# Substitutions in a minibinder against a DUF4189 domain-containing protein

The target was a DUF4189 domain-containing protein from Pseudomonadota.

Target sequence: MIKKSFVFTALVFATCLVPPPATAEEETGLAAIHDQRREGNRICMSSHFHYGSSSGHKTRKEAEIAAIRDWAGFTAWEYGLPWGSYRLAASKSMNCSQSGATWGCQVEARPCKPITRKKG

Starting binder sequence: NKEESRRAMENFGRSLRKDPGFLKQLRELAREEGLTLEEALEEYLSNAFYTPEEVEIIKKYVFGQ

Co-folded model of the target and the binder:
């Protein structure tokens, strides 16, 4: 018969941390805080969306492109360049409206990055 | 207007060139894709819907033309 109560040992991992590298070699670890899953030949944020917006454009098409660029720049800045591809993004949604003579758009999409190497 | 658009692309290229985090990520993208740095920048910009003309302007200012 098991007789002794549970013994819980608190392990102290007081590692003497060397200061982290001062370089930006780690890029952005912000992508790792979100759940990711494989979707075909891509790794995608499973439920996290990024957004882009535009306003004051003479045509709807210009407003759409500007919103896409805003999305891509923000996504690349926050998560790293591999994530900033709107072409690879998932769950894309674009909504545009006209205010007087100018257009604005809002875009949302889940960031994705490629898995497959160029050769292959 | 075209001159304003061109200046915007030039300024964008200059800002990217001065961003060591961007340049480091660009090297990582190039390595992961088996591309040159120029090709990696072209791919990113194309995937963000920049035109070939805009891409050439940005490349000029990122790579120190």
């Amino acid at each position: 018969m098991i007789k002794k109560s549970f013994v819980f040992t608190a392990l102290v991992f007081a590692t003497c941390l060397v200061p982290p590298p001062a370089t930006a070699e780690e890029e952005t670890g912000l992508a790792a805080i979100h759940d990711q899953r494989r979707e075909g030949n891509r790794i995608c944020m499973s439920s996290h969306f990024h957004y882009g917006s535009s306003s004051g454009h003479k045509t709807r098409k210009e407003a759409e492109i500007a919103a896409i660029r805003d999305w891509a720049g923000f996504t690349a800045w926050e998560y790293g360049l591999p994530w900033g591809s709107y072409r690879l993004a998932a769950s894309k949604s674009m909504n545009c409206s006209q205010s007087g003579a100018t257009w604005g758009c809002q875009v949302e999409a889940r960031p994705c990055k490629p898995i497959t190497r160029k050769k292959g | 207007n075209k001159e304003e658009s061109r200046r915007a692309m030039e300024n964008f290229g200059r800002s990217l060139r001065k961003d060591p985090g961007f340049l480091k990520q660009l090297r990582e993208l190039a390595r992961e894709e088996g591309l040159t740095l120029e090709e990696a920048l072209e791919e990113y910009l194309s995937n963000a819907f920049y035109t070939p003309e805009e891409v050439e302007i940005i490349k000029k200012y990122v790579f120190g033309q």

All structures and binding effects described here were computed, and none was measured.

## Step 1: Q25->N

Shortening binder residue 25 with Q25->N gave a predicted loss against the starting design. From the binder's second helix, Q25 had packed against target G80 and L81 and formed a hydrogen bond to the L81 backbone. The variant had no reliable binding pose. Asparagine keeps the amide but is one methylene shorter, so it may have fallen short of the backbone while also offering less surface for packing. Q25 was retained.

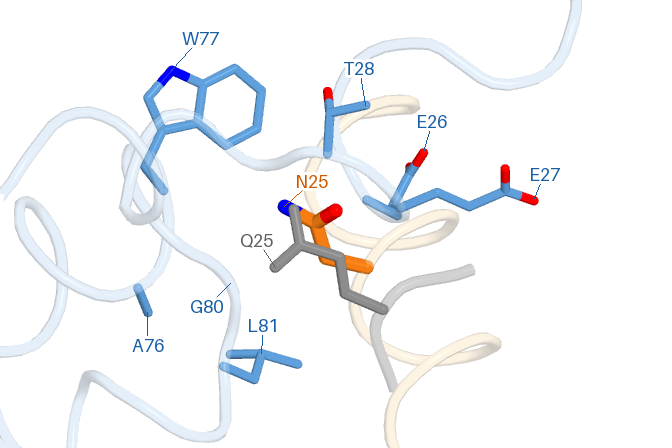
Q25->N near target G80 and L81, with the old side chain in gray, the new one in orange and target residues in blue. The close-ups each come from a single predicted structure, whose polar contacts are dashed; only those that persist from model to model count as bonds in the text.

## Step 2: Q25->A/E33->R

The pair Q25->A/E33->R also produced a predicted loss, and the binder could not be placed with confidence. Alanine removed the amide and most of the side chain that had met target G80 and L81. Farther along the same helix, E33 had only grazed target P114, T116 and K118, and arginine put a positive charge near that lysine. Either lost packing or charge repulsion could have contributed, and both substitutions were dropped.

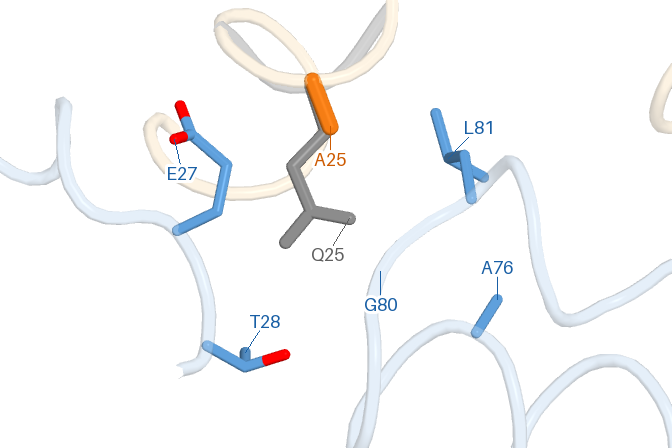
Q25->A near target G80 and L81, with the variant overlaid on the earlier design's pose.

## Step 3: E33->F/E54->Q

A predicted loss followed E33->F/E54->Q. Binder E54, in the fourth helix, had formed a salt bridge with target R69, which neutral glutamine cannot reproduce. Phenylalanine replaced a lightly engaged glutamate with a large nonpolar ring, but no dependable pose showed where that ring went. The missing charge pair was a plausible cause, although the two effects were not separated. The starting design remained in place.

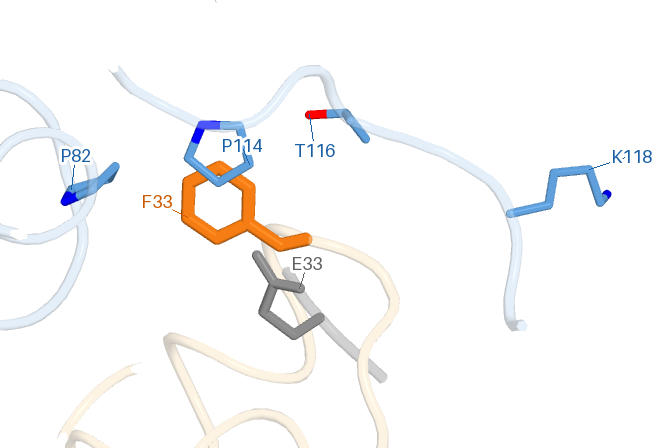
E33->F beside target P82, P114, T116 and K118.

## Step 4: L29->R/Y50->D

Combining L29->R/Y50->D led to a predicted loss and an uncertain pose. Binder L29, in the second helix, had rested on target P82, while Y50, in the loop after the third helix, had lain against target R69. Arginine brought a charge to a nonpolar contact. Aspartate might in principle pair with R69, but it lacks the broad ring that tyrosine can lay along an arginine. The pair probably gave up useful packing at one or both sites, and it was discarded.

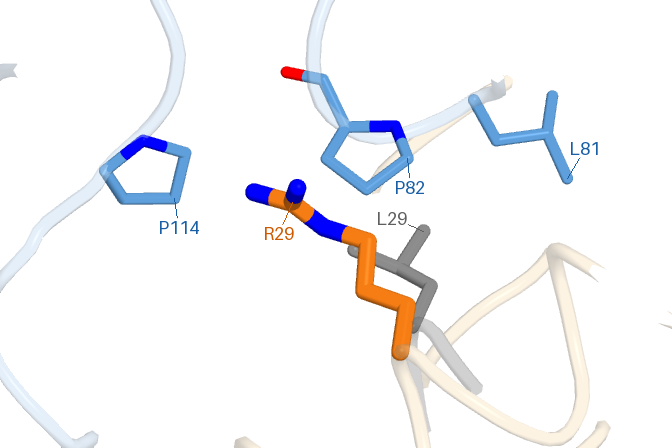
L29->R near target L81, P82 and P114, with the variant superimposed on the earlier pose.

## Step 5: K24->D/E33->N

With K24->D/E33->N, predicted binding was essentially unchanged. Binder position 24, in the second helix, made no persistent target contact as either lysine or aspartate. At position 33, the faint contacts with target P114, T116 and K118 gave way to an equally faint one with R117. This suggested that the glutamate's charge was not essential. Neither substitution was carried forward.

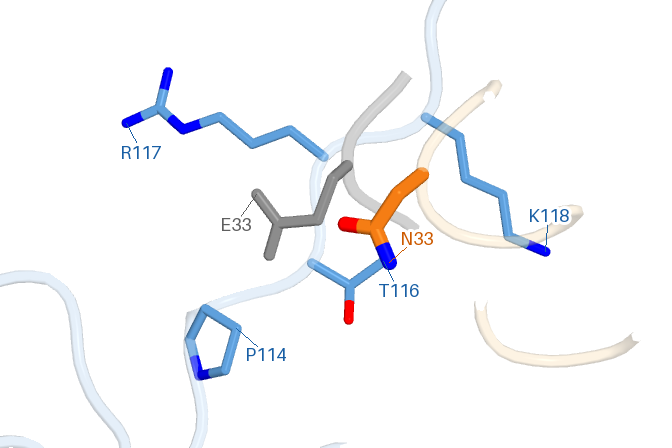
E33->N beside target P114, T116, R117 and K118.

## Step 6: F12->L

F12->L brought no clear predicted gain or loss. This position in the binder's first helix had no consistent contact with the target before or after the substitution, although the pose moved. The smaller hydrophobic residue appeared to be tolerated without adding to the interface, and the starting sequence was still the best design so far.

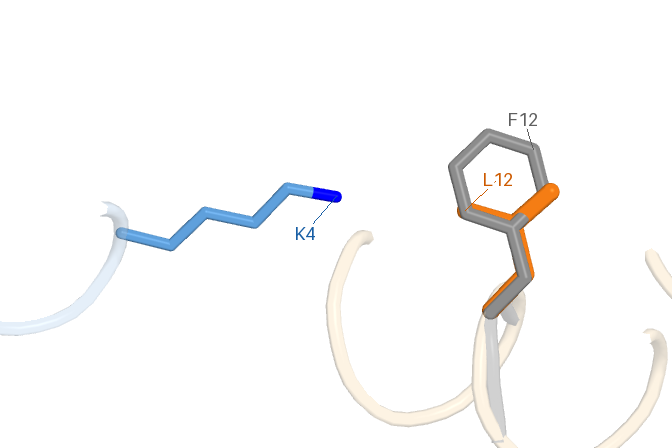
F12->L with target K4, showing the old binder overlaid on the new pose.

## Step 7: L29->F

L29->F gave a predicted gain. Binder L29 had packed only on target P82, whereas F29 reached both L81 and P82 in a shifted pose. An aromatic ring offers a broad, flat face to a proline and its aliphatic neighbor, so fuller coverage of this nonpolar patch probably accounted for the improvement. The F29 variant became the best design so far.

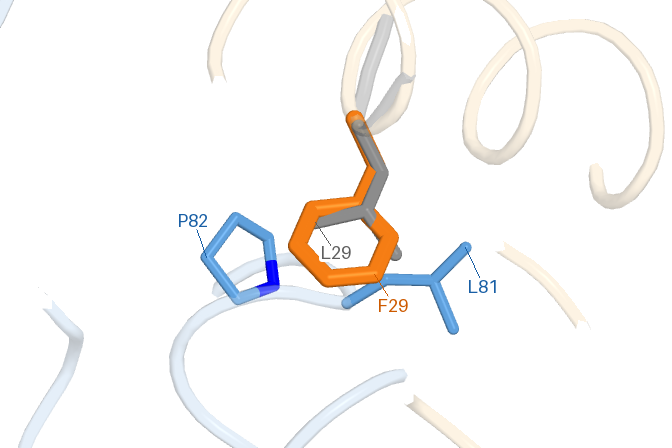
L29->F against target L81 and P82, with the old binder placed on the new pose.

## Step 8: R31->L/E54->N

R31->L/E54->N caused a large predicted loss, leaving no trustworthy pose. Binder R31, in the second helix, had not engaged the target steadily, whereas E54 had supplied the salt bridge to target R69. Asparagine is both shorter than glutamate and uncharged. As in step 3, neutralizing position 54 accompanied a loss, which pointed toward the salt bridge, but an effect of L31 on the binder itself could not be excluded. Both original residues were kept.

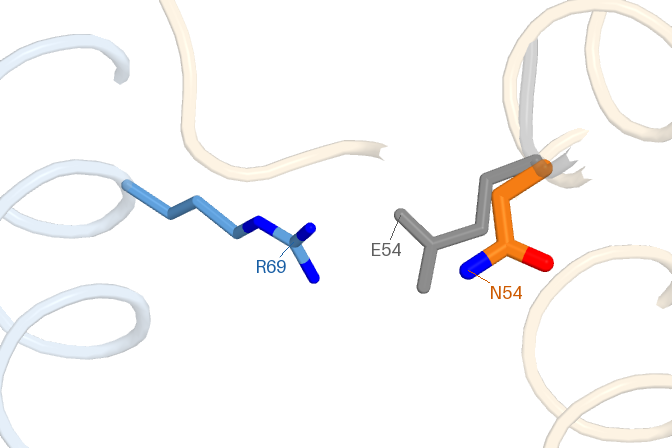
E54->N near target R69, with the variant overlaid on the earlier design's pose.

## Step 9: N47->G/F49->L

A large predicted gain came from N47->G/F49->L. Binder N47, in the third helix, had packed against and hydrogen-bonded to target S85 and R87. Glycine gave up those contacts but preserved the backbone-to-backbone hydrogen bonds with target Y86 and R87. In the adjoining loop, F49 had touched target I68, Y86 and R87 in the best design so far. L49 retained only the I68 packing, along with the backbone hydrogen bond to R69.

The pose shifted, and binder Y44 acquired packing on target A72 and a hydrogen bond to the G73 backbone. Since the substituted residues themselves made fewer contacts, one interpretation was that reduced bulk let this part of the binder settle more favorably. The gain belonged to the pair, and both were carried forward.

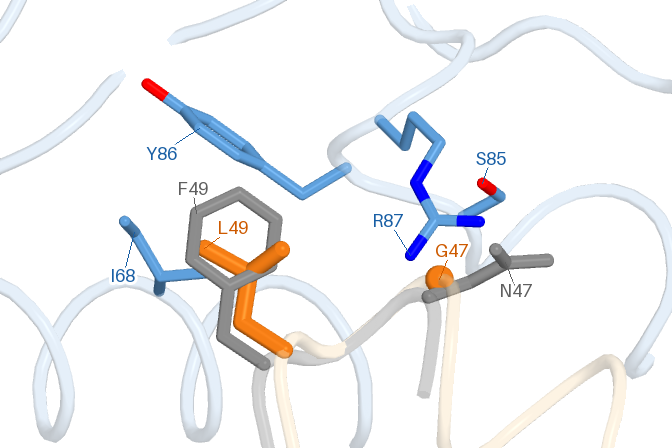
N47->G/F49->L beside target I68, S85, Y86 and R87.

## Step 10: E43->D

The conservative substitution E43->D resulted in a predicted loss. Neither residue at this position in the binder's third helix contacted the target steadily, so the contacts did not explain the result. The pose did move, and aspartate is generally less favorable in helices than glutamate, leaving an indirect effect on neighboring binder Y44 as one possibility. E43 stayed.

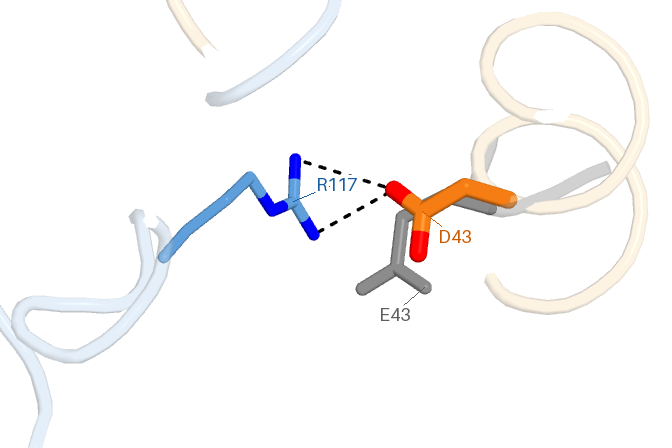
E43->D shown with target R117.

## Step 11: Y44->D/T51->I

For Y44->D/T51->I, the outcome was a large predicted loss. Binder Y44 had packed on target A72, A76, L81 and G84 and hydrogen-bonded to the backbones of A72 and G73. Loop residue T51 had merely brushed target R69. The variant could not be positioned reliably. Placing a short, charged aspartate on a largely nonpolar surface was the likelier cause, though isoleucine was not tested alone. The pair was rejected.

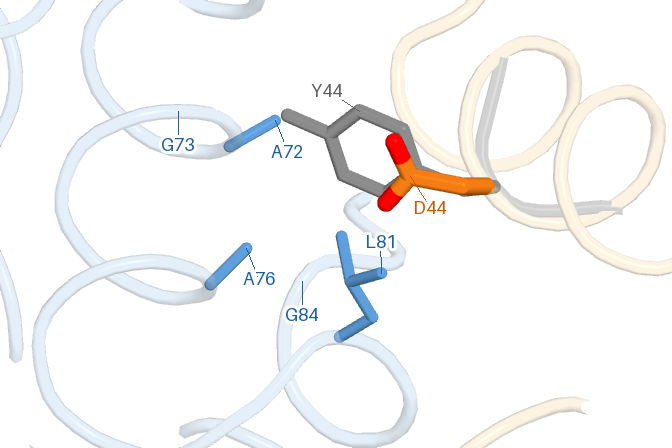
Y44->D near target A72, G73, A76, L81 and G84, with the variant superimposed on the earlier pose.

## Step 12: E33->Y/Y44->W

E33->Y/Y44->W yielded a predicted gain. Where binder E33 had scarcely reached target P114 and T116, Y33 packed on both, extended to P82 and formed a hydrogen bond with the P114 backbone. W44 kept the packing on target A76, L81 and G84. It lost the tyrosine's contacts with A72 and G73 and instead hydrogen-bonded to the G84 backbone.

Both new residues combine an aromatic surface with a hydrogen-bond donor, which plausibly suited sites where nonpolar groups lie beside accessible backbone. Their separate contributions were unknown, and they entered the best design so far together.

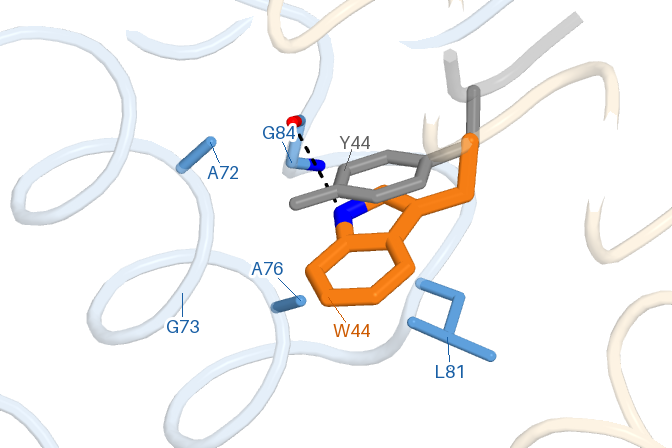
Y44->W among target A72, G73, A76, L81 and G84.

## Step 13: L49->F

Restoring the original loop residue with L49->F produced a large predicted loss. Binder L49 had packed on target I68 and made a backbone hydrogen bond to R69, and the reversion left no convincing pose. Phenylalanine had been accommodated in the earlier designs containing N47, so its effect evidently depended on context. The ring may have been too bulky for the arrangement adopted from step 9 onward. This supported keeping L49, without establishing what G47 contributed.

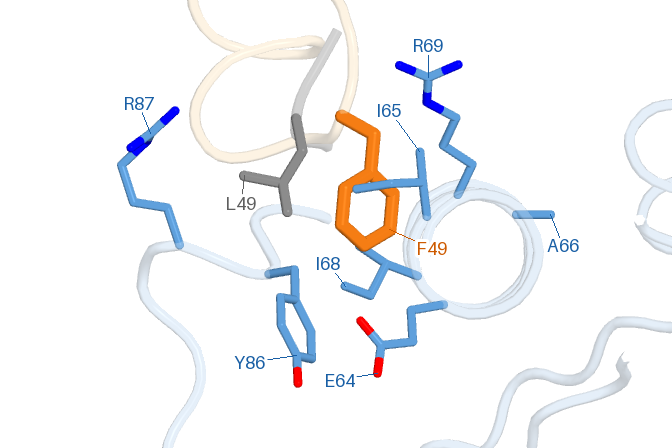
L49->F near target I68, R69, Y86 and R87, with the variant overlaid on the earlier design's pose.

## Step 14: L26->Y

A predicted loss resulted from L26->Y. Binder L26, in the second helix, had packed against target L81, but tyrosine made only marginal contact with it. The longer, more rigid side chain apparently fitted this space less well, so an aromatic ring was not helpful everywhere around L81. Leucine was retained.

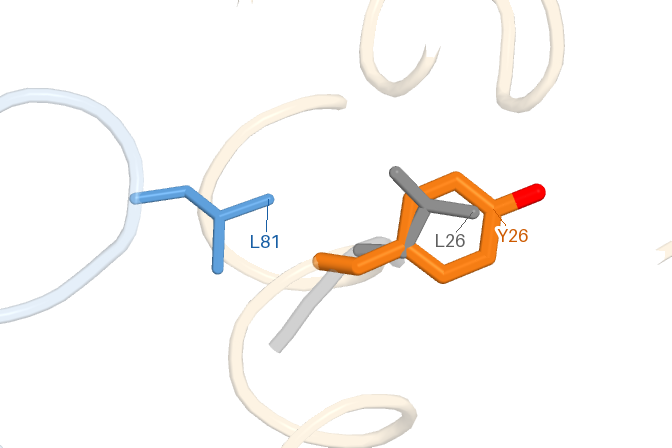
L26->Y beside target L81.

## Step 15: W44->F

W44->F led to a large predicted loss, with no well-defined pose. Binder W44 had covered target A76, L81 and G84 and bonded to the G84 backbone. Phenylalanine is aromatic, but it is smaller and has no side-chain hydrogen-bond donor. Tyrosine, which is close to phenylalanine in size, had worked here in earlier designs while bonding to target backbone, so the missing donor probably mattered. W44 remained.

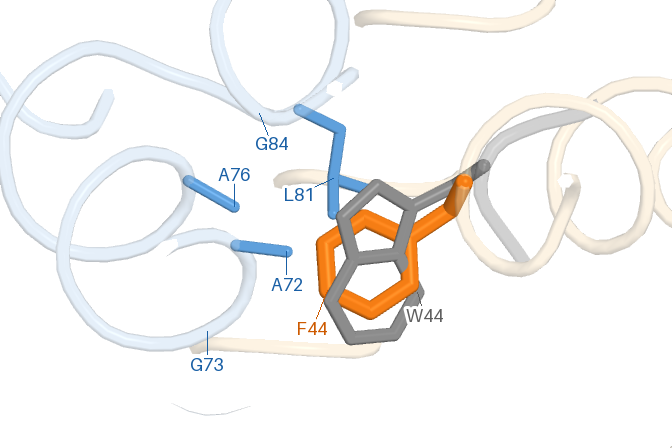
W44->F near target A76, L81 and G84, with the variant placed on the earlier pose.

## Step 16: Q25->L

Q25->L delivered a predicted gain. Binder Q25 had packed on target L81 and hydrogen-bonded to its backbone. Leucine gave up that bond but packed on both L81 and W77. Binder L16, F22 and W44 also gained contact with target W77, while binder D19 lost it.

A hydrophobic cluster around W77 appeared to more than repay the lost hydrogen bond. This was consistent with steps 1 and 2, since asparagine and alanine offered neither glutamine's reach nor leucine's nonpolar bulk. L25 was carried forward.

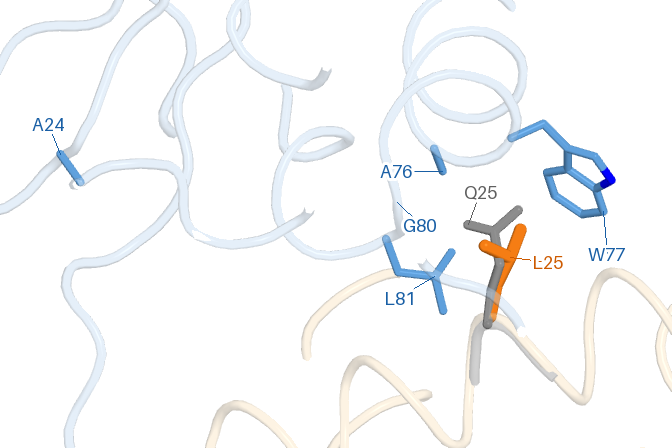
Q25->L beside target W77, G80 and L81.

## Step 17: W44->S

W44->S incurred a large predicted loss, and no credible pose emerged. Binder W44 had by then been packing on target A76, W77, L81 and G84, as well as bonding to the G84 backbone. Serine can donate a hydrogen bond, but it was presumably too short to reach that backbone or fill the space. Together with step 15, this suggested that the site needed both bulk and a donor. Tryptophan was kept.

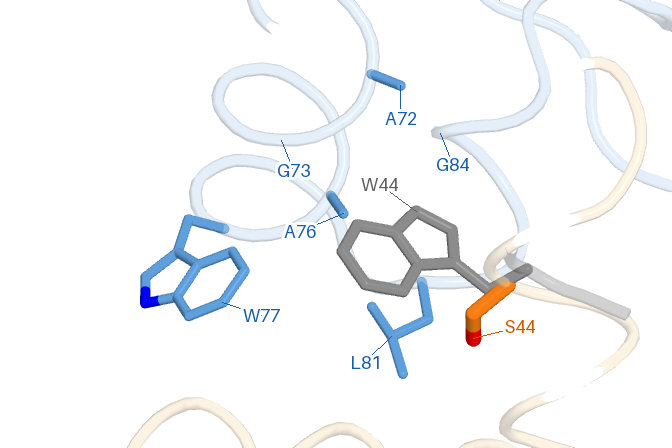
W44->S near target A76, W77, L81 and G84, with the variant overlaid on the earlier design's pose.

## The resulting design

The best design overall was the one from step 16, carrying Q25->L/L29->F/E33->Y/Y44->W/N47->G/F49->L. It showed a large predicted gain over the starting design, and its interface was modelled with confidence.

Final binder sequence: NKEESRRAMENFGRSLRKDPGFLKLLREFAREYGLTLEEALEEWLSGALYTPEEVEIIKKYVFGQ

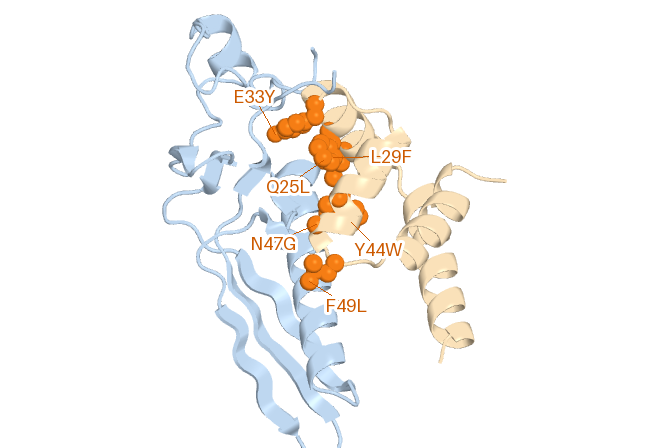
The whole final complex, with the target in pale blue, the binder in pale orange and the side chains that differ from the start as orange spheres.

## What the predictions favored for this target

The predictions favored nonpolar coverage of target W77, L81 and P82, supplied by binder L16, F22, L25, L26 and F29. Shape mattered within this patch: phenylalanine outperformed leucine at binder position 29, leucine outperformed tyrosine at 26, and leucine was the best residue tried at 25, where asparagine was unfavorable.

Binder position 44 called for a large aromatic residue able to donate a hydrogen bond to target backbone, either tryptophan or tyrosine. Variants with phenylalanine, serine or aspartate there all showed large predicted losses. Binder Y33, introduced with W44, applied similar chemistry to target P82, P114 and T116.

Near target I68, Y86 and R87, the favored combination was binder G47 with L49, which preserved the backbone hydrogen bonds with less side-chain bulk. Returning phenylalanine to position 49 in that setting was strongly disfavored.

Around target R69, the predictions supported keeping binder Y50 for packing and E54 for its salt bridge, although both were replaced only in paired substitutions. The final model also joined binder E32 to target K113 by a salt bridge and binder S46 to target R87 by hydrogen bonds, and neither position was varied. Substitutions at binder positions without steady target contact brought no predicted gain, and even shortening E43 to aspartate was disfavored.